An arginine on an exposed strand is the most distinctive residue at this site on the PaaI family thioesterase of Rhodovulum sulfidophilum. It lies near a hydrophobic stretch of helix and a loop carrying acidic residues. The binder is a nanobody, and both chains are numbered sequentially as shown, not by an antibody scheme. Every structure and binding effect described here is a computational prediction, not a measurement.

Target: MEIAERHSNAEGRMHGGVIASLLDAACGLPVRFIAPETDLVRAVTLTLSVSYIAAPKGPRVRATGRITGGGHRLVFSSGEVRDTDGRLIATATGSFKRLAPAAPGPTSKEPT

Starting design, the initial lead: EVQLVESGGGLVQAGGSLRLSCVASGITVETALLAWYRQPPGNERDWVATIYLIIENYADSVKGRFTVSRDNAKNTLYLQMNSLEPEDTATYYCWDANNKIWGQGTLVTVSS

Structure prediction before any mutation:
């Protein structure tokens, strides 16, 4: 009895990298919204910690994220990836820095 | 030129369902960062949901009742609204974050 382990291993490694990228985006995306404004602020990831829970059973997954804390400039989020049946595939926590406009008052009209 | 055209609004009784459509031109909805916002009468525009690739985010007030989706072949964004409440009464807008373009809006009225 032969199994396609070589084929599965390559696909498994690629799935892990894709899942981490999805979690980075899902955690960061809520950080970029400013209600009620129309502008989407820029943000960069500072940290992302991913926990892989289960392998995806098919090609379709969903990623969600939400802000869990922080302030105007430094924001914390959590996220998860689930398959279409709701099975938990992976989770993440992360921190992000907003780059879009600083709060009024910085003297950054300067410099050099 | 990017254009977004919403449709599907109307009058519905509480507990009912509606599906809103946002037909896009000048962008590809499959890869666009798109969102639904709503503006209740006399109030500011509030974020409702975001979709980017396979990432979905929802405001707490609509989570579990509303589902964002798209049809890439029709280049159309959808908002499925179930278990509608009078508080969901608003003009609903789709928004393209990359080009900062709003649709014209579609009015949803939920009566008790």
């Amino acid at each position: 009895m032969e199994i396609a382990e070589r084929h599965s291993n390559a696909e498994g490694r690629m799935h892990g990298g894709v899942i981490a990228s999805l979690l980075d985006a899902a955690c960061g995306l809520p950080v970029r919204f400013i209600a009620p404004e129309t502008d989407l602020v820029r943000a960069v990831t500072l940290t992302l910690s991913v926990s892989y829970i289960a392998a995806p059973k098919g090609p379709r997954v969903r990623a969600t994220g939400r802000i869990t804390g922080g302030g105007h400039r430094l924001v914390f989020s959590s996220g998860e990836v689930r398959d279409t049946d709701g099975r938990l595939i992976a989770t993440a926590t992360g921190s992000f820095k907003r780059l879009a406009p600083a709060a009024p008052g910085p003297t950054s009209k300067e410099p050099t | 030129e990017v254009q977004l055209v919403e449709s599907g609004g109307g009058l519905v009784q509480a507990g009912g369902s509606l599906r809103l459509s946002c037909v896009a031109s000048g962008i590809t909805v499959e890869t666009a960062l798109l969102a639904w916002y709503r503006q209740p009468p006399g109030n500011e525009r509030d974020w409702v949901a975001t979709i980017y690739l396979i990432i979905e985010n929802y405001a707490d007030s609509v989570k579990g009742r509303f589902t964002v989706s798209r049809d890439n072949a029709k280049n159309t964004l959808y908002l499925q609204m179930n278990s509608l409440e009078p508080e969901d009464t608003a003009t609903y807008y789709c928004w393209d974050a990359n080009n900062k373009i709003w649709g014209q809006g579609t009015l949803v009225t939920v009566s008790s």

The first variant changes I to S at position 54 in CDR2 and K to N at position 100 in CDR3. I54 rests against the target's L22 and V61, with a backbone hydrogen bond to A63, while K100 forms a salt bridge with the target's D39. The predicted verdict is destabilizing for binding. No reliable pose emerges, and losing either the hydrophobic contact or the charge pair could be responsible.

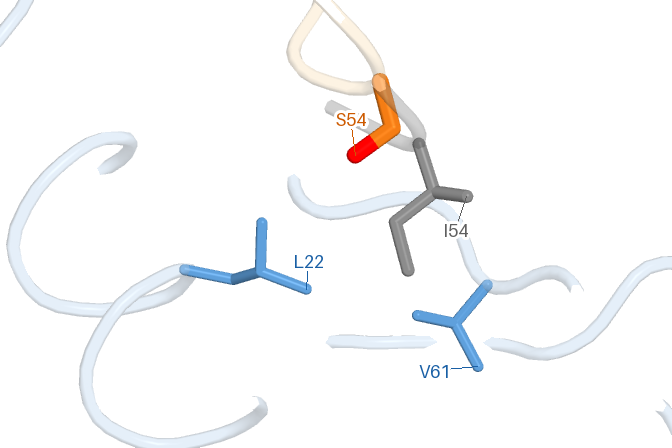
I to S at position 54 near the target's L22 and V61, with the old side chain gray, the new one orange and target residues blue. Here and below, any dashes link polar atoms that lie close in one sampled model; the text follows the consensus of the predictions, so the two can differ.

The next variant combines Y to Q at position 52, I to F at position 54 and I to W at position 55. On the target, Y52 grazes L29, I54 meets L22 and V61, and I55 covers A25 and A26. This variant is predicted to engage less strongly than the current lead. Its placement is uncertain, possibly because the new rings crowd the helix.

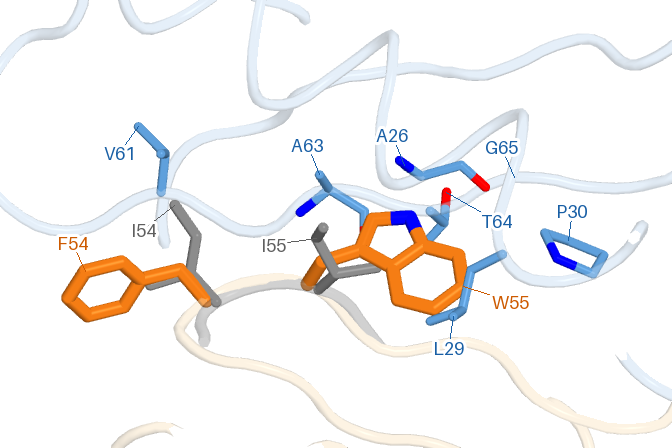
I to W at position 55 and I to F at position 54, overlaid on the earlier pose near the target's A26, L29 and V61.

In CDR1, L to P at position 33 replaces a side chain touching the target's L29 and L40. Computationally, this binder compares unfavorably with the current lead. It finds no dependable pose; proline lacks a backbone NH and may distort the strand leaving CDR1.

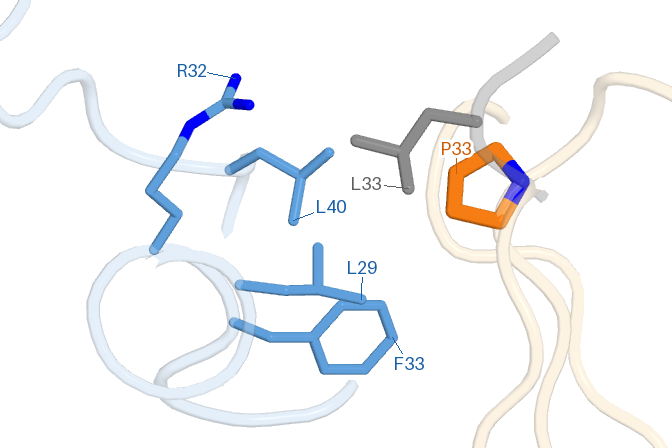
L to P at position 33, with the target's L29, F33 and L40.

Another variant pairs I to L at position 54 with E to D at position 56. I54 contacts the target's L22 and V61, E56 forms a salt bridge with R62, and both hydrogen-bond to the backbone of A63. The modelled verdict is stabilizing, and this becomes the current lead. L54 keeps the target's L22 but leaves V61, while D56 retains the salt bridge and adds a backbone hydrogen bond to T64. The binder's I55 also reaches the target's L22. The shorter acid may seat CDR2 better along the strand, though neither substitution is isolated.

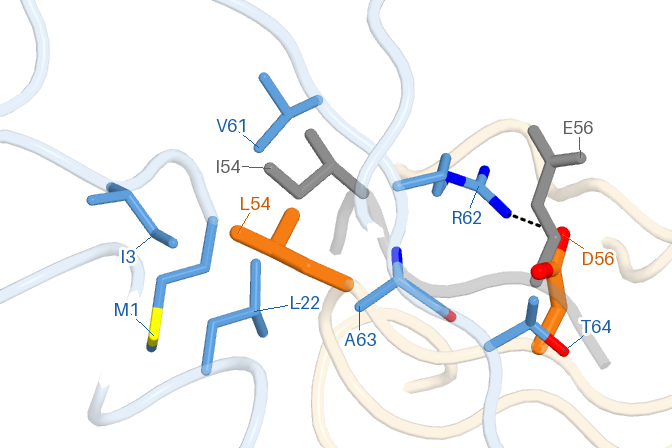
I to L at position 54 and E to D at position 56, with the target's L22, V61, R62 and T64.

I to R at position 55 comes with D to E at position 56. I55 lies on the target's L22, A25 and A26, and D56 holds R62, A63 and T64. The variant is predicted to engage far less strongly than the current lead. The model cannot place it with confidence, plausibly because arginine brings a charge onto a nonpolar patch, although the longer acid may contribute.

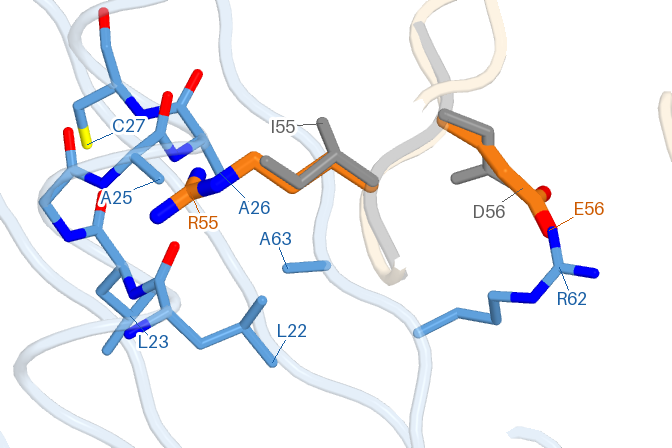
I to R at position 55 and D to E at position 56, overlaid on the earlier pose near the target's L22, A25, A26 and R62.

L to Y at position 54 replaces the leucine resting on the target's L22. The computed binding compares unfavorably with the current lead. No clear pose results, suggesting that a rigid ring fits poorly between helix and strand.

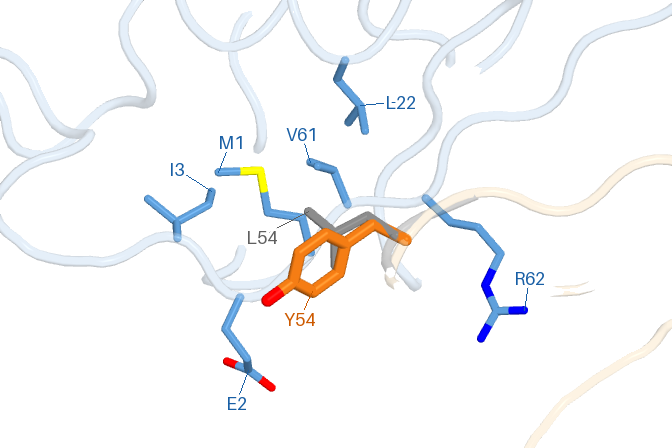
L to Y at position 54, with the target's M1, L22 and V61.

L to R at position 54 exchanges that same contact with the target's L22 for a charged side chain. The predicted verdict is destabilizing. The pose is again unresolved; a positive charge probably suits neither the nonpolar surface nor the target's nearby R62.

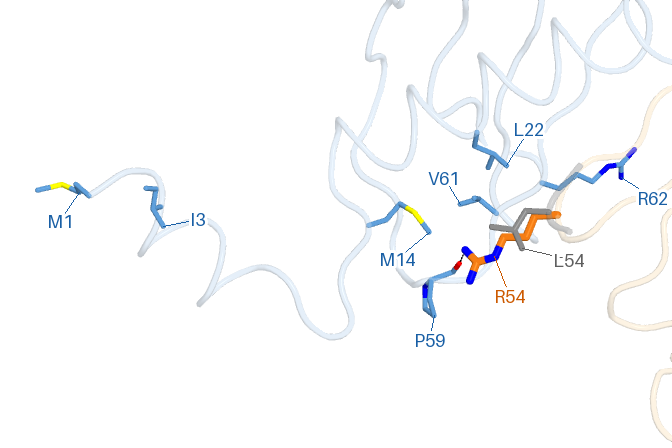
L to R at position 54, with the target's L22, V61 and R62.

N to A at position 57 removes an amide that touches the target's P30 and hydrogen-bonds to the backbone of G65. This variant is predicted to engage far more strongly than the current lead and takes its place. The pose shifts, and A57 nestles against the target's P30 and G65. Framework residues E44 and W47 gain the target's P36 and P30 respectively, while the binder's L33 leaves L40 and its L54 trades L22 for M1. A small methyl group probably permits a closer fit that outweighs the lost hydrogen bond.

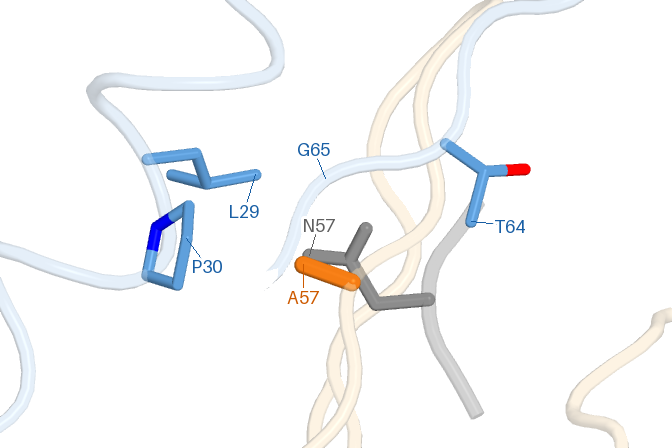
N to A at position 57, with the target's L29, P30 and G65.

A to S at position 32 accompanies L to E at position 53. A32 has no lasting target contact, and L53 makes only a backbone hydrogen bond to the target's R62. Computationally, the binder performs comparably to the current lead, which stays. S32 remains out of contact and E53 keeps the bond, so neither side chain appears to do much at the interface.

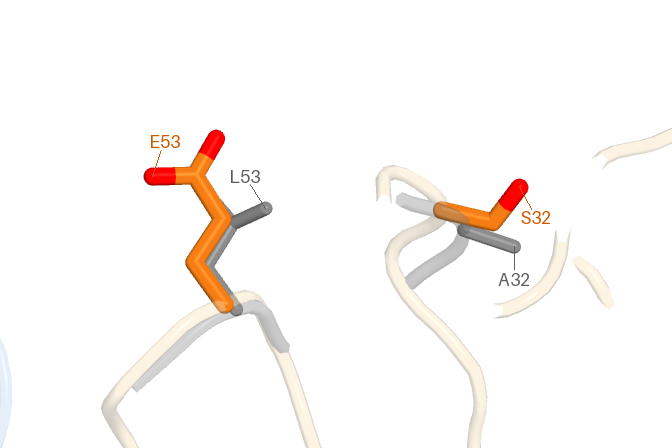
L to E at position 53 and A to S at position 32, with no target residue close enough to draw.

The next variant has L to I at position 54 and D to E at position 56. L54 touches the target's M1, while D56 pairs with R62, hydrogen-bonds to T64 and binds the backbone of A63 and G65. The modelled verdict is destabilizing. I54 adds the target's L22, and E56 keeps the salt bridge and backbone pairing but loses T64. That loss may matter, though the two substitutions cannot be separated.

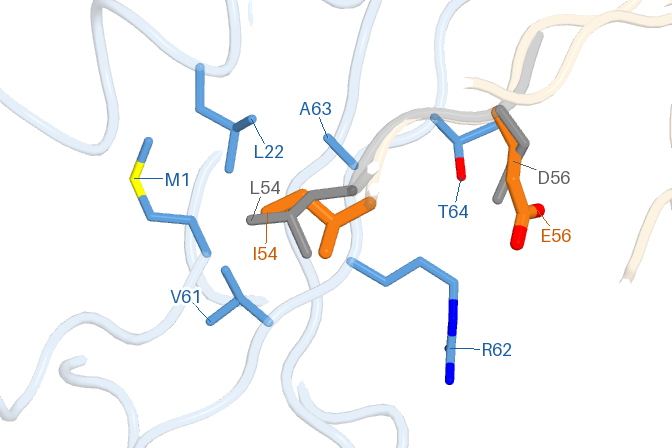
D to E at position 56 and L to I at position 54, with the target's M1, L22, R62 and T64.

D to E at position 56 is also combined with A to S at position 57. D56 grips the target strand from R62 to G65, and A57 sits against P30 and G65. Predicted engagement is far weaker than for the current lead. E56 still touches the target's T64 but no longer hydrogen-bonds to it, and S57 retains only P30. A hydroxyl may be unwelcome in this snug spot, compounding any cost of the longer acid.

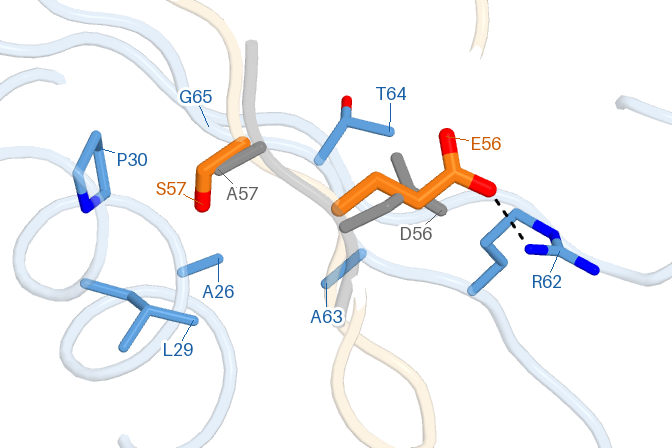
D to E at position 56 and A to S at position 57, with the target's P30, R62, T64 and G65.

L to E at position 53, now alone, alters the residue whose backbone bonds to the target's R62. Computed binding is comparable to the current lead, and the substitution is not kept. The bond persists, as expected for one that needs no particular side chain.

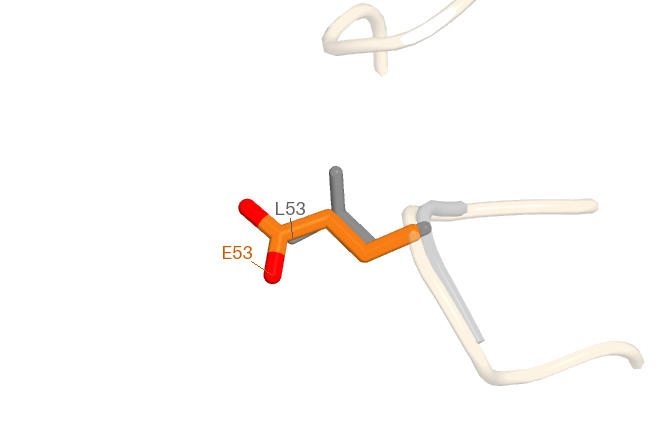
L to E at position 53, with no target residue within drawing range.

A to S at position 32, also alone, changes a residue with no stable target contact. The predicted verdict is neutral, and the lead is unchanged. S32 stays clear of the target too, which probably explains the tolerance.

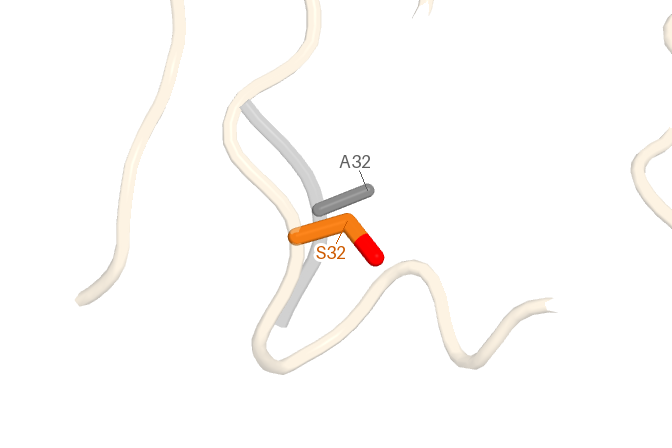
A to S at position 32, with no target residue near enough to show.

I to F at position 55 replaces the side chain spanning the target's L22, A25, A26 and L29. The variant is predicted to engage far less strongly than the current lead. No trustworthy pose is found. Since phenylalanine is also hydrophobic, size and shape are the likely problem.

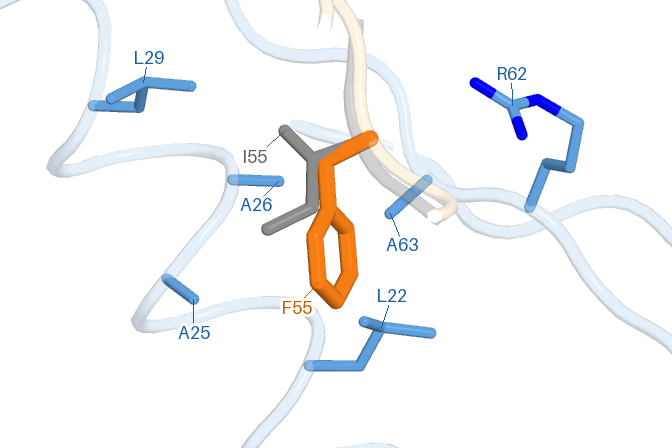
I to F at position 55, overlaid on the earlier pose near the target's L22, A25, A26 and L29.

Y to W at position 58 enlarges a residue that leans on the target's T64 and pairs with the backbone of G65. Computationally, it binds unfavorably compared with the current lead. W58 keeps both interactions, but the binder's D56 loses its hold on the target's T64, so the larger ring may disturb its neighbor.

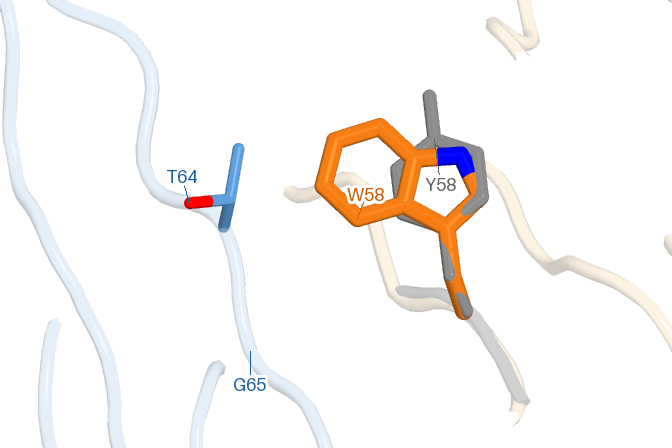
Y to W at position 58, with the target's T64 and G65.

A further variant combines Y to F at position 52, L to I at position 53 and D to Y at position 56. On the target, Y52 brushes L29, L53 bonds to R62 through its backbone, and D56 supplies the salt bridge to R62 and a hydrogen bond to T64. The modelled verdict is destabilizing. F52 still skims the target's L29, I53 loses contact, and Y56 lies against R62 and T64 with only its backbone bonds intact. The missing acid is a plausible cause, though it is not isolated.

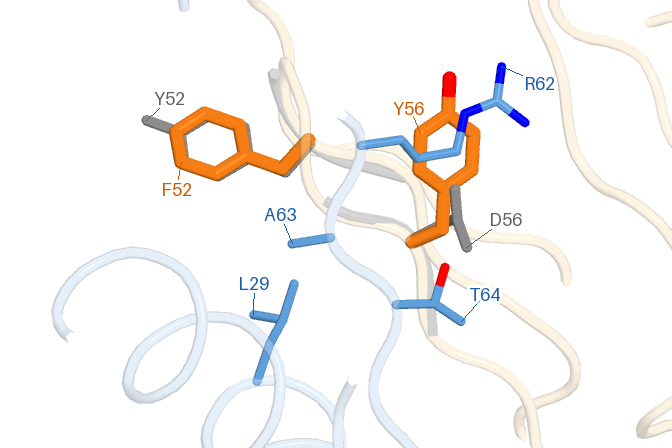
D to Y at position 56 and Y to F at position 52, with the target's L29, R62 and T64.

T to A at position 50 comes with L to M at position 54 and Y to R at position 58. On the target, T50 touches L29 and F33, L54 touches M1, and Y58 rests on T64. The variant is predicted to engage more strongly than the current lead and replaces it. A50 keeps only the target's F33, M54 reaches L22, and R58 leaves T64 but preserves the backbone bond to G65. The binder's A57 gains the target's L29. Flexible methionine and a smaller residue at position 50 may ease the fit against the helix, but no single substitution can be credited.

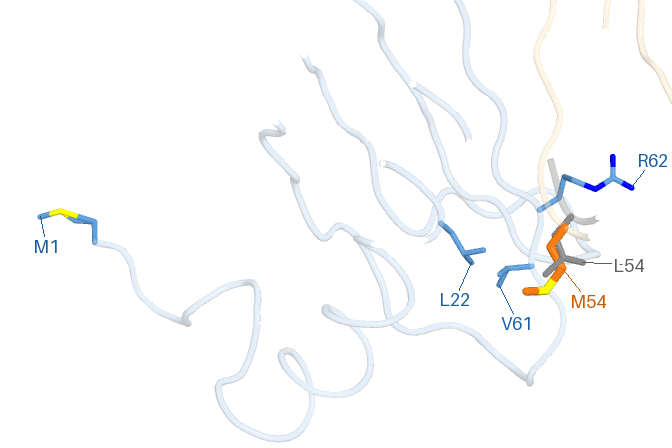
L to M at position 54, with the target's M1, L22, V61 and R62.

This last variant is the best overall, with a confidently modelled interface and far better predicted binding than the start. It carries forward A50, M54, D56, A57 and R58.

Final design: EVQLVESGGGLVQAGGSLRLSCVASGITVETALLAWYRQPPGNERDWVAAIYLMIDARADSVKGRFTVSRDNAKNTLYLQMNSLEPEDTATYYCWDANNKIWGQGTLVTVSS

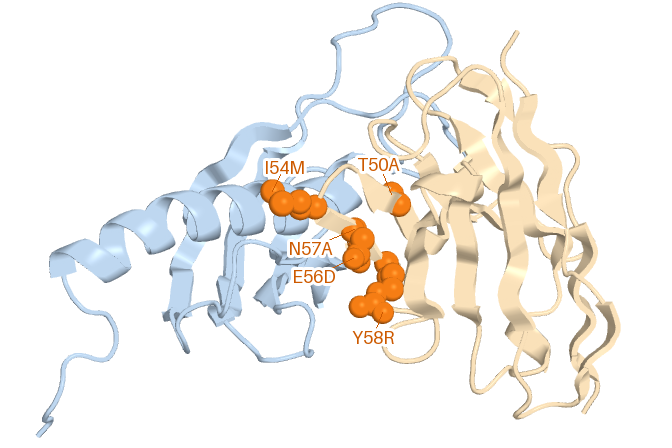
The final complex, with the target pale blue, the binder pale orange and side chains that differ from the start as orange spheres.

For this target, the predictions favor a CDR2 that pairs its backbone with the strand at A63 and G65 while presenting nonpolar side chains to the helix. On the binder, that means methionine or leucine at position 54, isoleucine at 55 over the target's A25, A26 and L29, and alanine at 57 against P30. Aspartate is favored at 56, where it reaches the target's R62 and T64, although it is never varied alone. Around this core, the binder's W47 and A50 cover the target's F33, W95 meets T38 and L40, and D60 and K100 pair with R66 and D39 respectively.

The predictions tolerate serine at binder position 32 and glutamate at 53. They disfavor aromatic rings or arginine at 54 and 55, polar side chains at 57, tryptophan at 58, proline at 33, and variants that lengthen or remove the acid at 56.